Editing a minibinder against an SH3 domain-binding glutamic acid-rich-like protein

The target is the SH3 domain-binding glutamic acid-rich-like protein from Chrysomelidae.

Target sequence: MVIEVYISLICGNTEIKSRQQRILSILDSKSIKYKIVDISGENNEESKRFMHENATEKGGTMSDPDPKFPLPPQFFNDGSYCGDYNSFDEANELGELKKFLRIEDKAFVEMETGMANKEIEVE

Starting binder: GYEEELEMVVNVVKALLRQNGKEISFDDVKAFAERFIEDNGLVKVMADDGADEEIYKIYMRAVKELLQ

Predicted structure:
């Protein structure tokens, strides 16, 4: 089980940059394992297309409240869509972030014994 | 500003290193990034609002150096 965080490392929008910084800081502070998927790099067209096709929440900003394409950051769990920044932020405020990322079973097992690591091997 | 961009650099570099099997603390990555930025004359890049591609190069160069 791998949490994938889609972000744009080349980004001129300060609100999006701030969102990306905040979510990474939060994930690290809660010891949530994740990988970054950059959609802006030269060889990242496939990742950008995947995010655009599979993220159903747009993540509108103050300057662009109804964007044409989903805006980063976007969250997936093993390729299954979890939500956008607004959903992440709401879940974090409610103390339900692990439920939002669908890691409740892993967190529960990891907290108890670490047996989940043996049954769900992720590289 | 500079400090906000530095924190982003640290978080991104740390995450990319972890994805390549290397775990380095936030403070150690930050210390490296600060020295790297200063030694390479990139302080103005970190403060420049329009330098997004240059900041991307900072991410990639820092990851490359810290992996070896």
């Amino acid at each position: 089980m791998v949490i994938e965080v889609y972000i744009s490392l080349i980004c001129g929008n300060t609100e999006i940059k701030s969102r990306q910084q905040r979510i990474l800081s939060i994930l690290d502070s809660k010891s949530i394992k994740y990988k970054i998927v950059d959609i802006s790099g030269e060889n990242n067209e496939e990742s950008k297309r995947f995010m655009h096709e599979n993220a159903t929440e747009k993540g509108g900003t103050m300057s662009d409240p109804d964007p044409k394409f989903p805006l980063p950051p976007q969250f997936f769990n093993d390729g299954s869509y979890c939500g956008d920044y607004n959903s992440f932020d709401e879940a974090n405020e409610l103390g339900e972030l692990k439920k939002f990322l669908r890691i409740e079973d892993k967190a529960f097992v990891e907290m108890e014994t670490g047996m989940a690591n043996k049954e769900i091997e992720v590289e | 500003g500079y400090e906000e961009e530095l924190e982003m650099v640290v978080n991104v570099v740390k995450a990319l290193l972890r994805q390549n099997g290397k775990e380095i603390s936030f403070d150690d990555v930050k210390a490296f990034a600060e020295r790297f930025i200063e030694d390479n004359g990139l302080v103005k890049v970190m403060a420049d609002d329009g330098a997004d591609e240059e900041i991307y190069k900072i991410y990639m160069r820092a990851v490359k150096e810290l992996l070896q």

None of these binders has been made or tested; their structures and binding effects are all predictions.

Round 1. The edit is glutamate 7 to tyrosine, in the binder's first helix, where Glu7 lies against target Gln21 and hydrogen-bonds to it. In silico, affinity improves greatly over the starting design, and the edit is kept. Tyr7 only grazes Gln21, while binder Arg18 gains a hydrogen bond to the target's Tyr34 backbone and binder Asp52 loses its salt bridge to target Lys17. These shifts do not readily explain so large a gain.

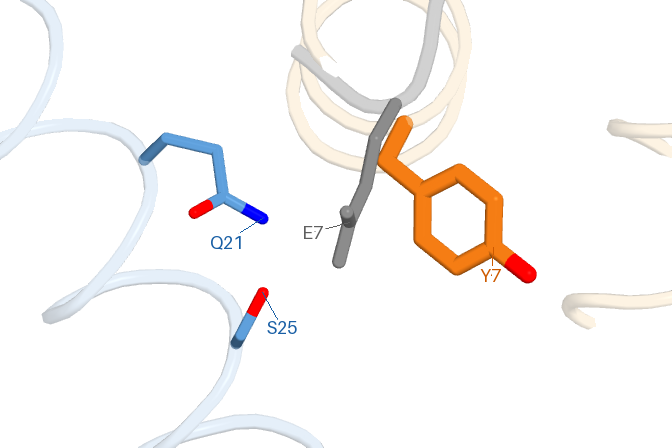
Glutamate 7 to tyrosine, with the old side chain gray, the new one orange, and target Gln21 and Ser25 blue. The close-ups each come from a single predicted structure, whose polar contacts are dashed; some don't hold up in repeat predictions, and the text doesn't count them.

Round 2. The first helix takes glutamate 5 to lysine, methionine 8 to histidine and leucine 16 to phenylalanine. Glu5 forms a salt bridge with target Lys17, Met8 rests on target Gln20, Gln21 and Leu24, and Leu16 meets target Ile36. Predicted affinity stands far below that of the best design so far. Lys5 finds no lasting partner, His8 keeps only Gln21, and Phe16 reaches target Leu9 as well as Ile36. Charge reversal and reduced packing may both contribute.

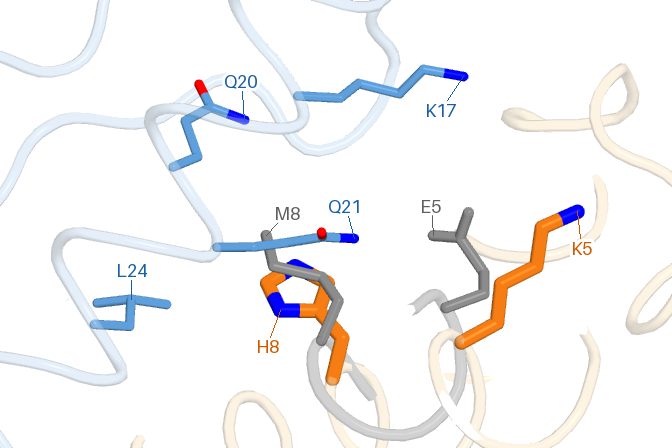
Methionine 8 to histidine and glutamate 5 to lysine, with target Lys17, Gln20, Gln21 and Leu24.

Round 3. The edits are glutamate 4 to tyrosine, methionine 8 to tyrosine and alanine 15 to isoleucine, all in the first helix. Glu4 brushes target Gln21, Met8 covers target Gln20, Gln21 and Leu24, and Ala15 sits against target Tyr34 and Ile36. The variant's modelled binding falls far short of the best design so far. No reliable bound structure emerges; crowding by the larger side chains is one possible cause.

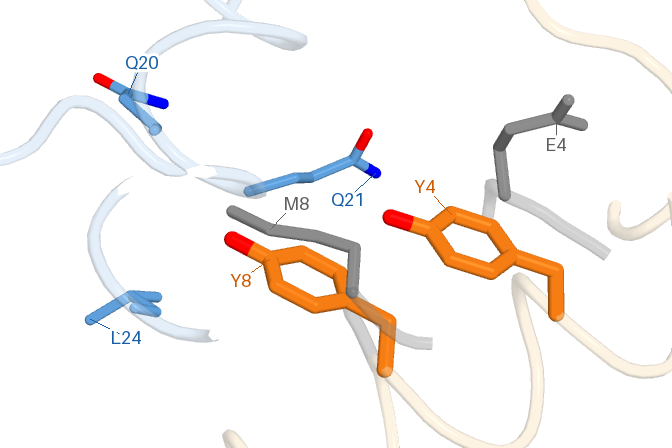
Methionine 8 to tyrosine and glutamate 4 to tyrosine, with target Gln20, Gln21 and Leu24.

Round 4. Glutamate 23 to phenylalanine changes a binder loop residue with no steady hold on the target. Put simply, the binder is predicted to stick less tightly. Phe23 finds no partner either, and binder Leu16 loses target Ile36. Removing a negative charge near target Lys33 may cost some attraction.

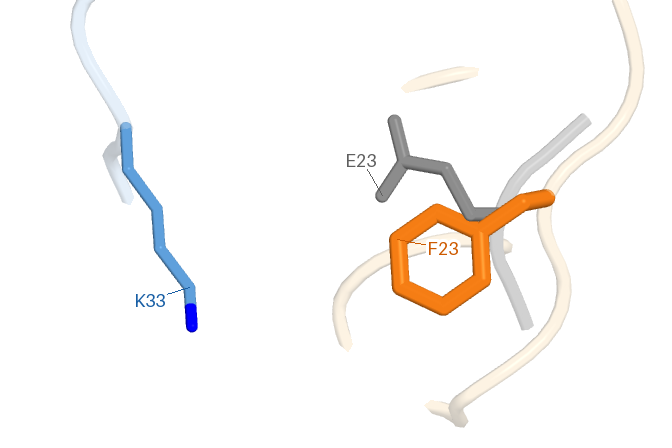
Glutamate 23 to phenylalanine, with target Lys33.

Round 5. Glutamate 5 to tryptophan replaces the binder's salt-bridge partner for target Lys17. Once it is introduced, the computed interaction weakens sharply. Trp5 leans on Lys17, which now pairs with binder Asp52, and binder Arg18 loses its bond to the target's Tyr34 backbone. An aromatic ring seems a poor substitute for an acid beside this lysine.

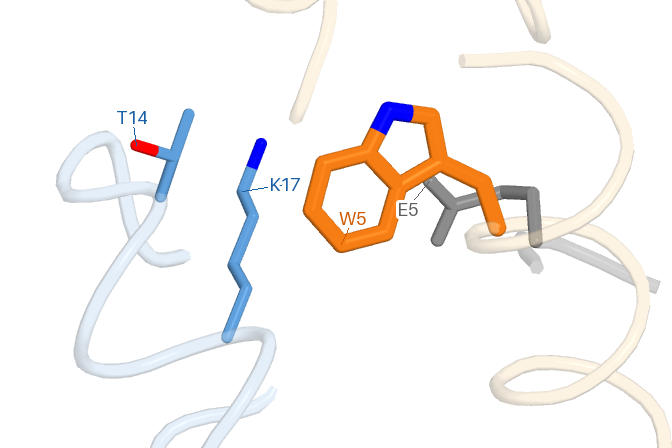
Glutamate 5 to tryptophan, with target Thr14 and Lys17.

Round 6. Methionine 8 to phenylalanine alters the side chain lying across target Gln20, Gln21 and Leu24. Predicted target engagement is greatly reduced relative to the best design so far. Phe8 keeps only the glutamines, while binder Asn11 and Leu16 lose target Leu24 and Ile36, respectively. A rigid ring probably fits this helical surface less well than flexible methionine.

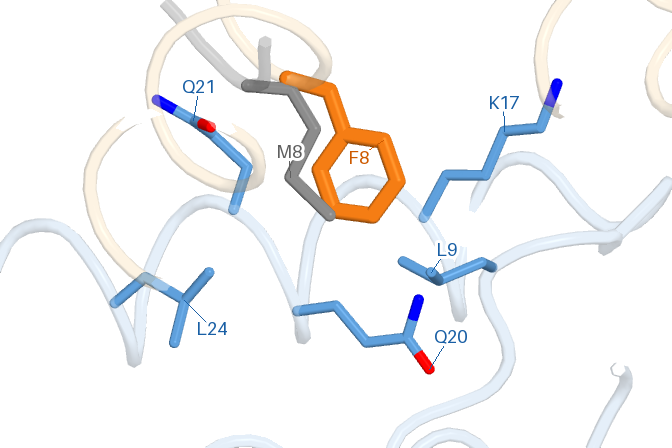
Methionine 8 to phenylalanine, with target Gln20, Gln21 and Leu24.

Round 7. The edits are glutamate 5 to isoleucine, glutamine 19 to aspartate and aspartate 49 to threonine. Glu5 pairs with target Lys17, which the binder's loop residue Asp49 skims; Gln19, in the first helix, contacts target Lys35 and Ile36 and hydrogen-bonds to the latter's backbone. In silico, affinity declines steeply from the best design so far. The binder cannot be placed with confidence, perhaps because two polar anchors change together.

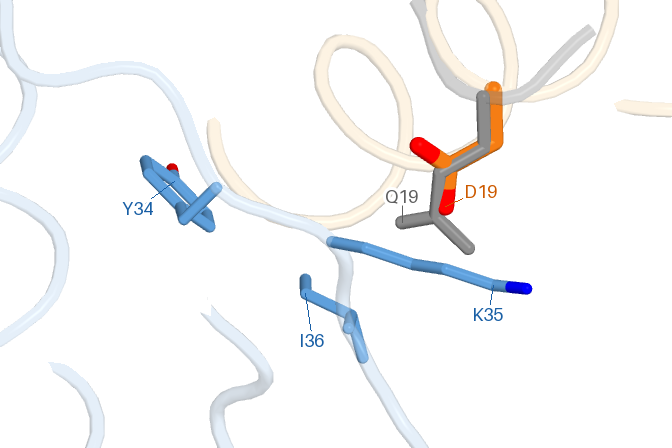
Glutamine 19 to aspartate, with target Tyr34, Lys35 and Ile36.

Round 8. The edit is leucine 16 to serine, where Leu16 rests on Ile36 in a target strand. Expected affinity stands far below that of the best design so far. The bound arrangement is uncertain. Small, polar serine may remove hydrophobic packing that supports the interface or the binder's own fold.

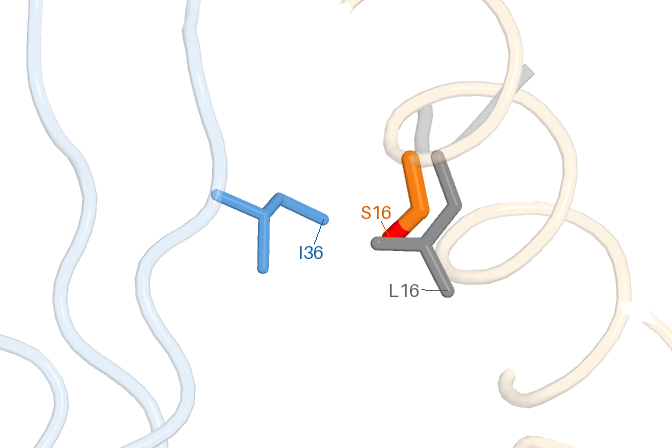
Leucine 16 to serine, with target Ile36.

Round 9. Asparagine 11 to arginine changes a first-helix residue that touches target Leu24 and hydrogen-bonds to target Ser25. Modelled binding parallels that of the best design so far, and the edit is not kept. Arg11 lies along both residues and forms a salt bridge with target Asp28. The cost of desolvating and ordering arginine may cancel that gain.

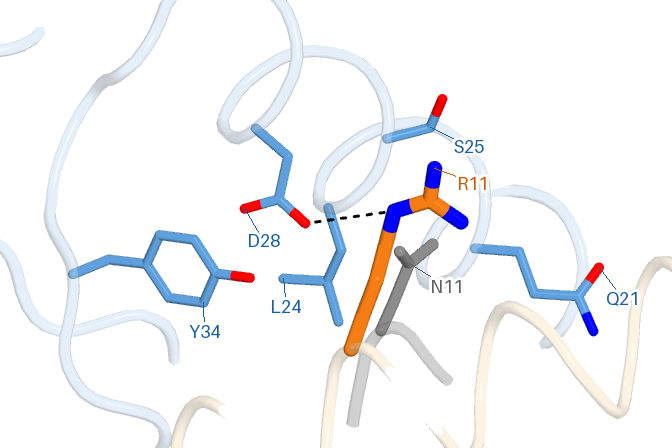
Asparagine 11 to arginine, with target Leu24, Ser25 and Asp28.

Round 10. Methionine 60 to tyrosine falls in the binder's fourth helix, where Met60 just reaches target Leu9. The binder is predicted to stick far less tightly. Tyr60 settles on Leu9 and hydrogen-bonds to target Asp38, so the contacts leave the loss unexplained.

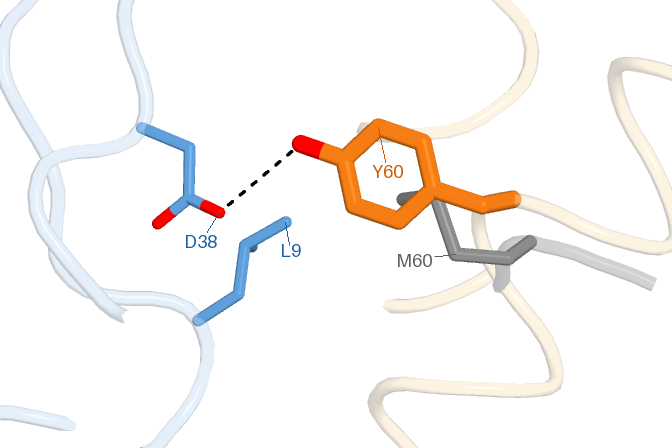
Methionine 60 to tyrosine, with target Leu9 and Asp38.

Round 11. The edits are glutamate 5 to tyrosine, valine 12 to isoleucine and aspartate 52 to tyrosine. Glu5 pairs with target Lys17, Val12 touches target Leu9, and fourth-helix Asp52 contacts target Ile10 and Cys11 and hydrogen-bonds to the Gly12 backbone. Once these are introduced, the computed interaction weakens greatly. No dependable pose results; replacing two acids near Lys17 with bulky rings may be responsible, though no edit is isolated.

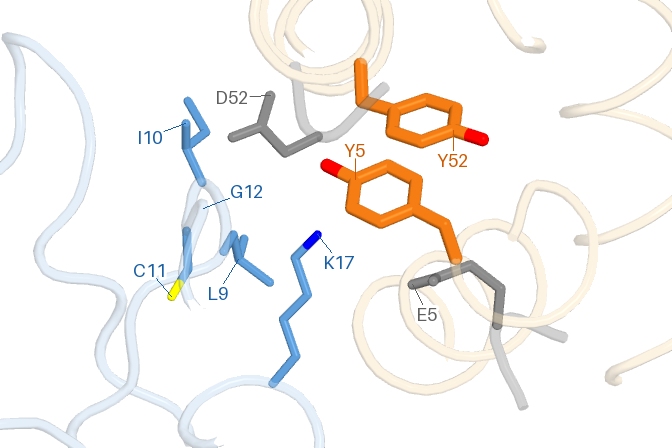
Aspartate 52 to tyrosine and glutamate 5 to tyrosine, with target Ile10, Cys11, Gly12 and Lys17.

Round 12. Asparagine 11 to leucine replaces the amide that meets target Leu24 and bonds to target Ser25. Predicted engagement improves on the best design so far, and Leu11 is carried forward with Tyr7. Leu11 spreads over target Gln21, Leu24 and Ser25, and binder Tyr7 takes over the Ser25 hydrogen bond. Binder Asp52 regains target Lys17 but leaves Ile10. Leucine probably suits both the nonpolar Leu24 and its own helix.

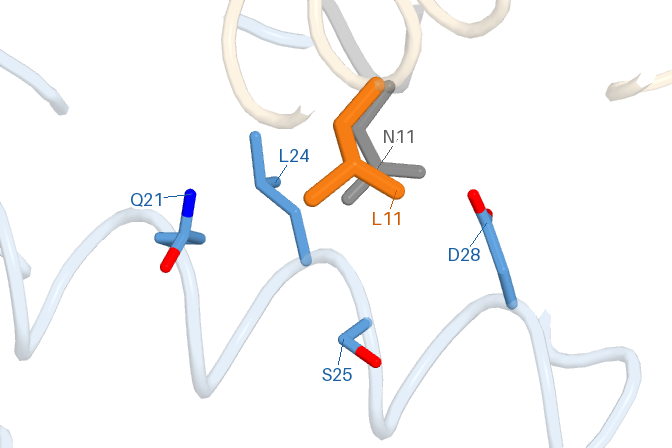
Asparagine 11 to leucine, with target Gln21, Leu24, Ser25 and Asp28.

Round 13. The edits are leucine 11 to valine, aspartate 52 to asparagine and tyrosine 56 to phenylalanine. Leu11 covers target Gln21, Leu24 and Ser25, Asp52 engages target Cys11 and Lys17, and fourth-helix Tyr56 rests on target Leu9 and Ile10. In silico, affinity drops far below the best design so far. Val11 retains only Leu24, Asn52 hydrogen-bonds to Lys17 and the Cys11 backbone, and Phe56 keeps both partners. Thinner packing and the lost Lys17 salt bridge are plausible causes.

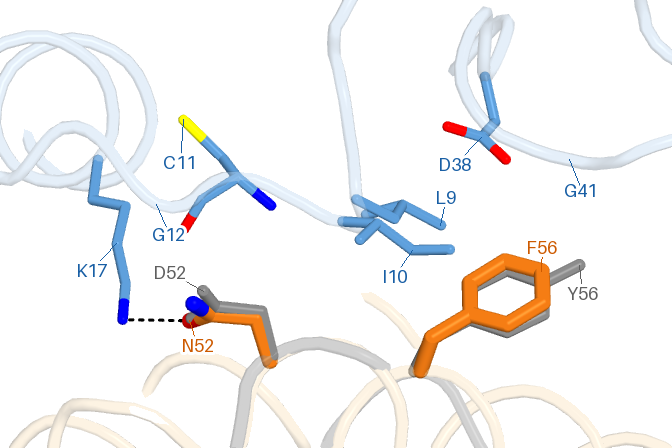
Aspartate 52 to asparagine and tyrosine 56 to phenylalanine, with target Leu9, Ile10, Cys11 and Lys17.

Round 14. The edit is methionine 8 to tryptophan, with Met8 now touching target Gln20 and Gln21. Computed affinity stands far below that of the best design so far. Trp8 keeps both and adds target Leu24. As with phenylalanine, the trouble may be the ring's shape and rigidity.

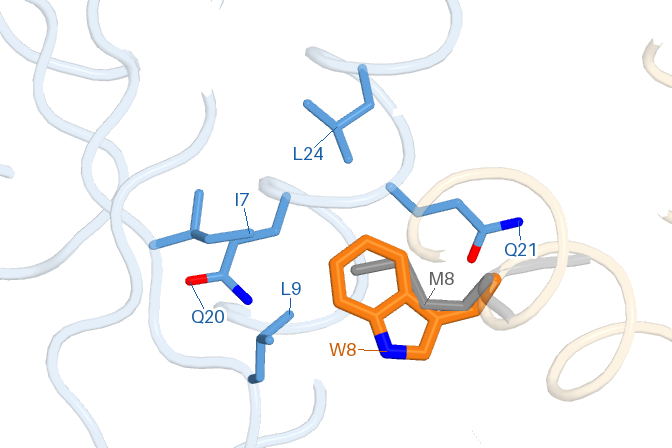
Methionine 8 to tryptophan, with target Gln20, Gln21 and Leu24.

Round 15. Glutamate 53 to lysine changes a fourth-helix residue lying against target Ile10. Modelled binding matches that of the best design so far, and Glu53 stays. Lys53 only brushes Ile10, while binder Asp52 regains contact with it. Charge seems to matter little at position 53.

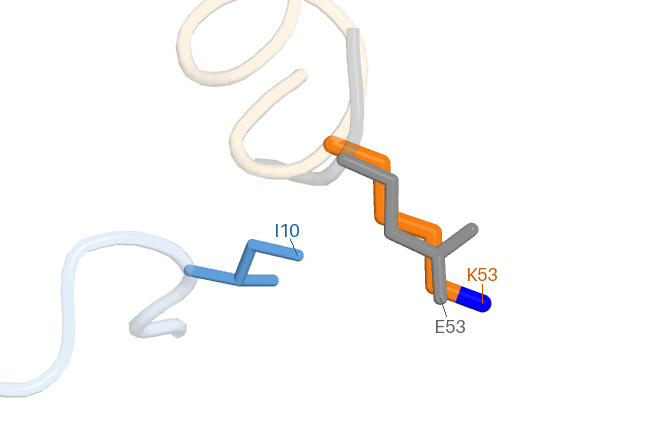
Glutamate 53 to lysine, with target Ile10.

Round 16. The edits are tyrosine 7 to glutamate, leucine 11 to tyrosine and aspartate 48 to asparagine. Tyr7 contacts target Gln21 and bonds to Ser25, Leu11 covers both plus target Leu24, and the binder's loop residue Asp48 has no lasting partner. The binder is expected to stick less tightly. Glu7 grazes Gln21, Asn48 stays free, and Tyr11 meets target Leu24, Ser25 and Asp28, bonding to Ser25. The ring may fit less well than leucine, but the effects cannot be separated.

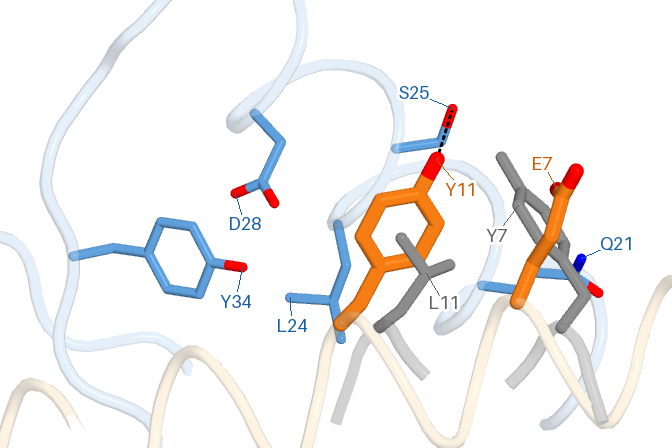
Leucine 11 to tyrosine and tyrosine 7 to glutamate, with target Gln21, Leu24, Ser25 and Asp28.

Round 17. Glutamine 19 to glutamate alters the residue that touches target Lys35 and hydrogen-bonds to the target's Ile36 backbone. Once it is introduced, the predicted interaction weakens sharply. Both contacts persist and binder Lys14 gains a salt bridge to target Asp28, which does not account for the drop. Holding a negative charge against the strand's backbone may be costly.

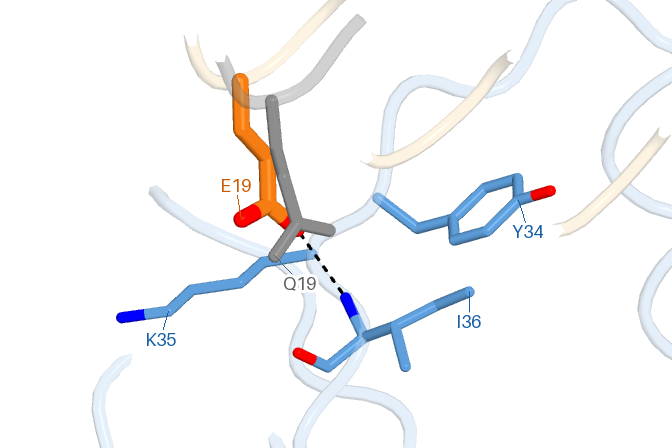
Glutamine 19 to glutamate, with target Tyr34, Lys35 and Ile36.

Round 18. The edits are tyrosine 7 to glutamate, leucine 17 to alanine and tyrosine 59 to glutamine. Tyr7 engages target Gln21 and Ser25, first-helix Leu17 makes no stable target contact, and fourth-helix Tyr59 rests on target Leu9. Computed engagement improves on the best design so far, and all three are kept. Glu7 hydrogen-bonds to Gln21 and Ser25, Ala17 stays clear, Gln59 skims Leu9, and binder Lys14 forms a salt bridge with target Asp28. The new polar contacts may help, but no single edit can be credited.

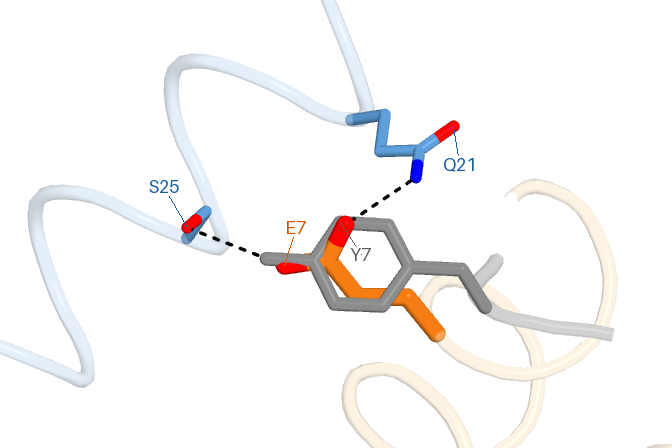
Tyrosine 7 to glutamate, with target Gln21 and Ser25.

Round 19. The edit is glutamate 4 to histidine, where Glu4 hydrogen-bonds through its backbone to target Gln21. In silico, affinity is on par with the best design so far, and Glu4 stays. His4 keeps that bond and adds packing and another hydrogen bond to Gln21, while binder Met8 loses target Gln20. The changes may offset each other.

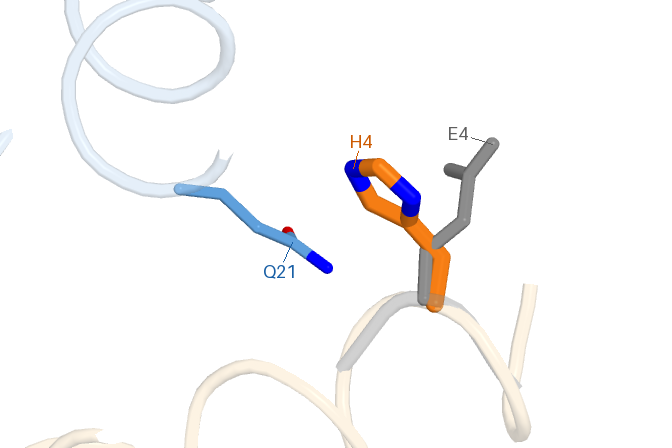
Glutamate 4 to histidine, with target Gln21.

The best design overall comes from round 18 and is predicted to bind far better than the start. It carries asparagine 11 to leucine, leucine 17 to alanine and tyrosine 59 to glutamine, with position 7 back at glutamate.

Final binder: GYEEELEMVVLVVKALARQNGKEISFDDVKAFAERFIEDNGLVKVMADDGADEEIYKIQMRAVKELLQ

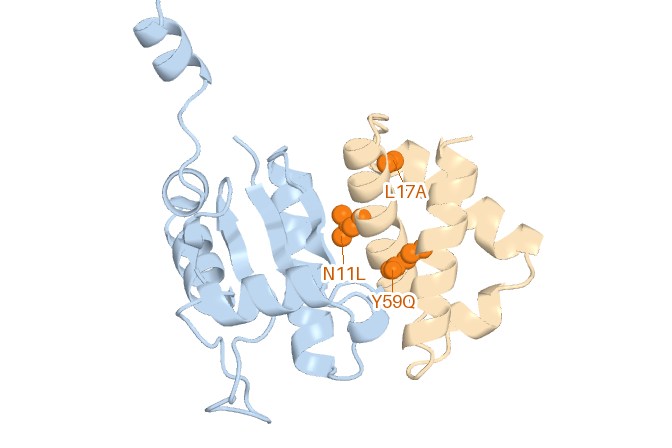
The final complex, with the target pale blue, the binder pale orange and side chains that differ from the start as orange spheres.

Along the target's helix, the predictions favor flexible methionine at binder position 8 and leucine at 11, both against target Leu24. They favor acids at 5 and 52 for target Lys17, and the final model also pairs binder Lys14 with target Asp28 and binder Glu23 with target Lys33. Position 7 can hold glutamate or tyrosine, depending on the accompanying edits.

At the target's Tyr34 to Ile36 stretch, the favored binder keeps small Ala15, hydrophobic Leu16 and neutral Gln19. Its Val12 and Tyr56 cover target Leu9, with Tyr56 also reaching Ile10, while positions 4 and 53 tolerate the single edits tried. The predictions disfavor rings at 8, loss of the acid at 5, an acid at 19, serine at 16, phenylalanine at 23 and tyrosine at 60, even where the new side chain adds contacts.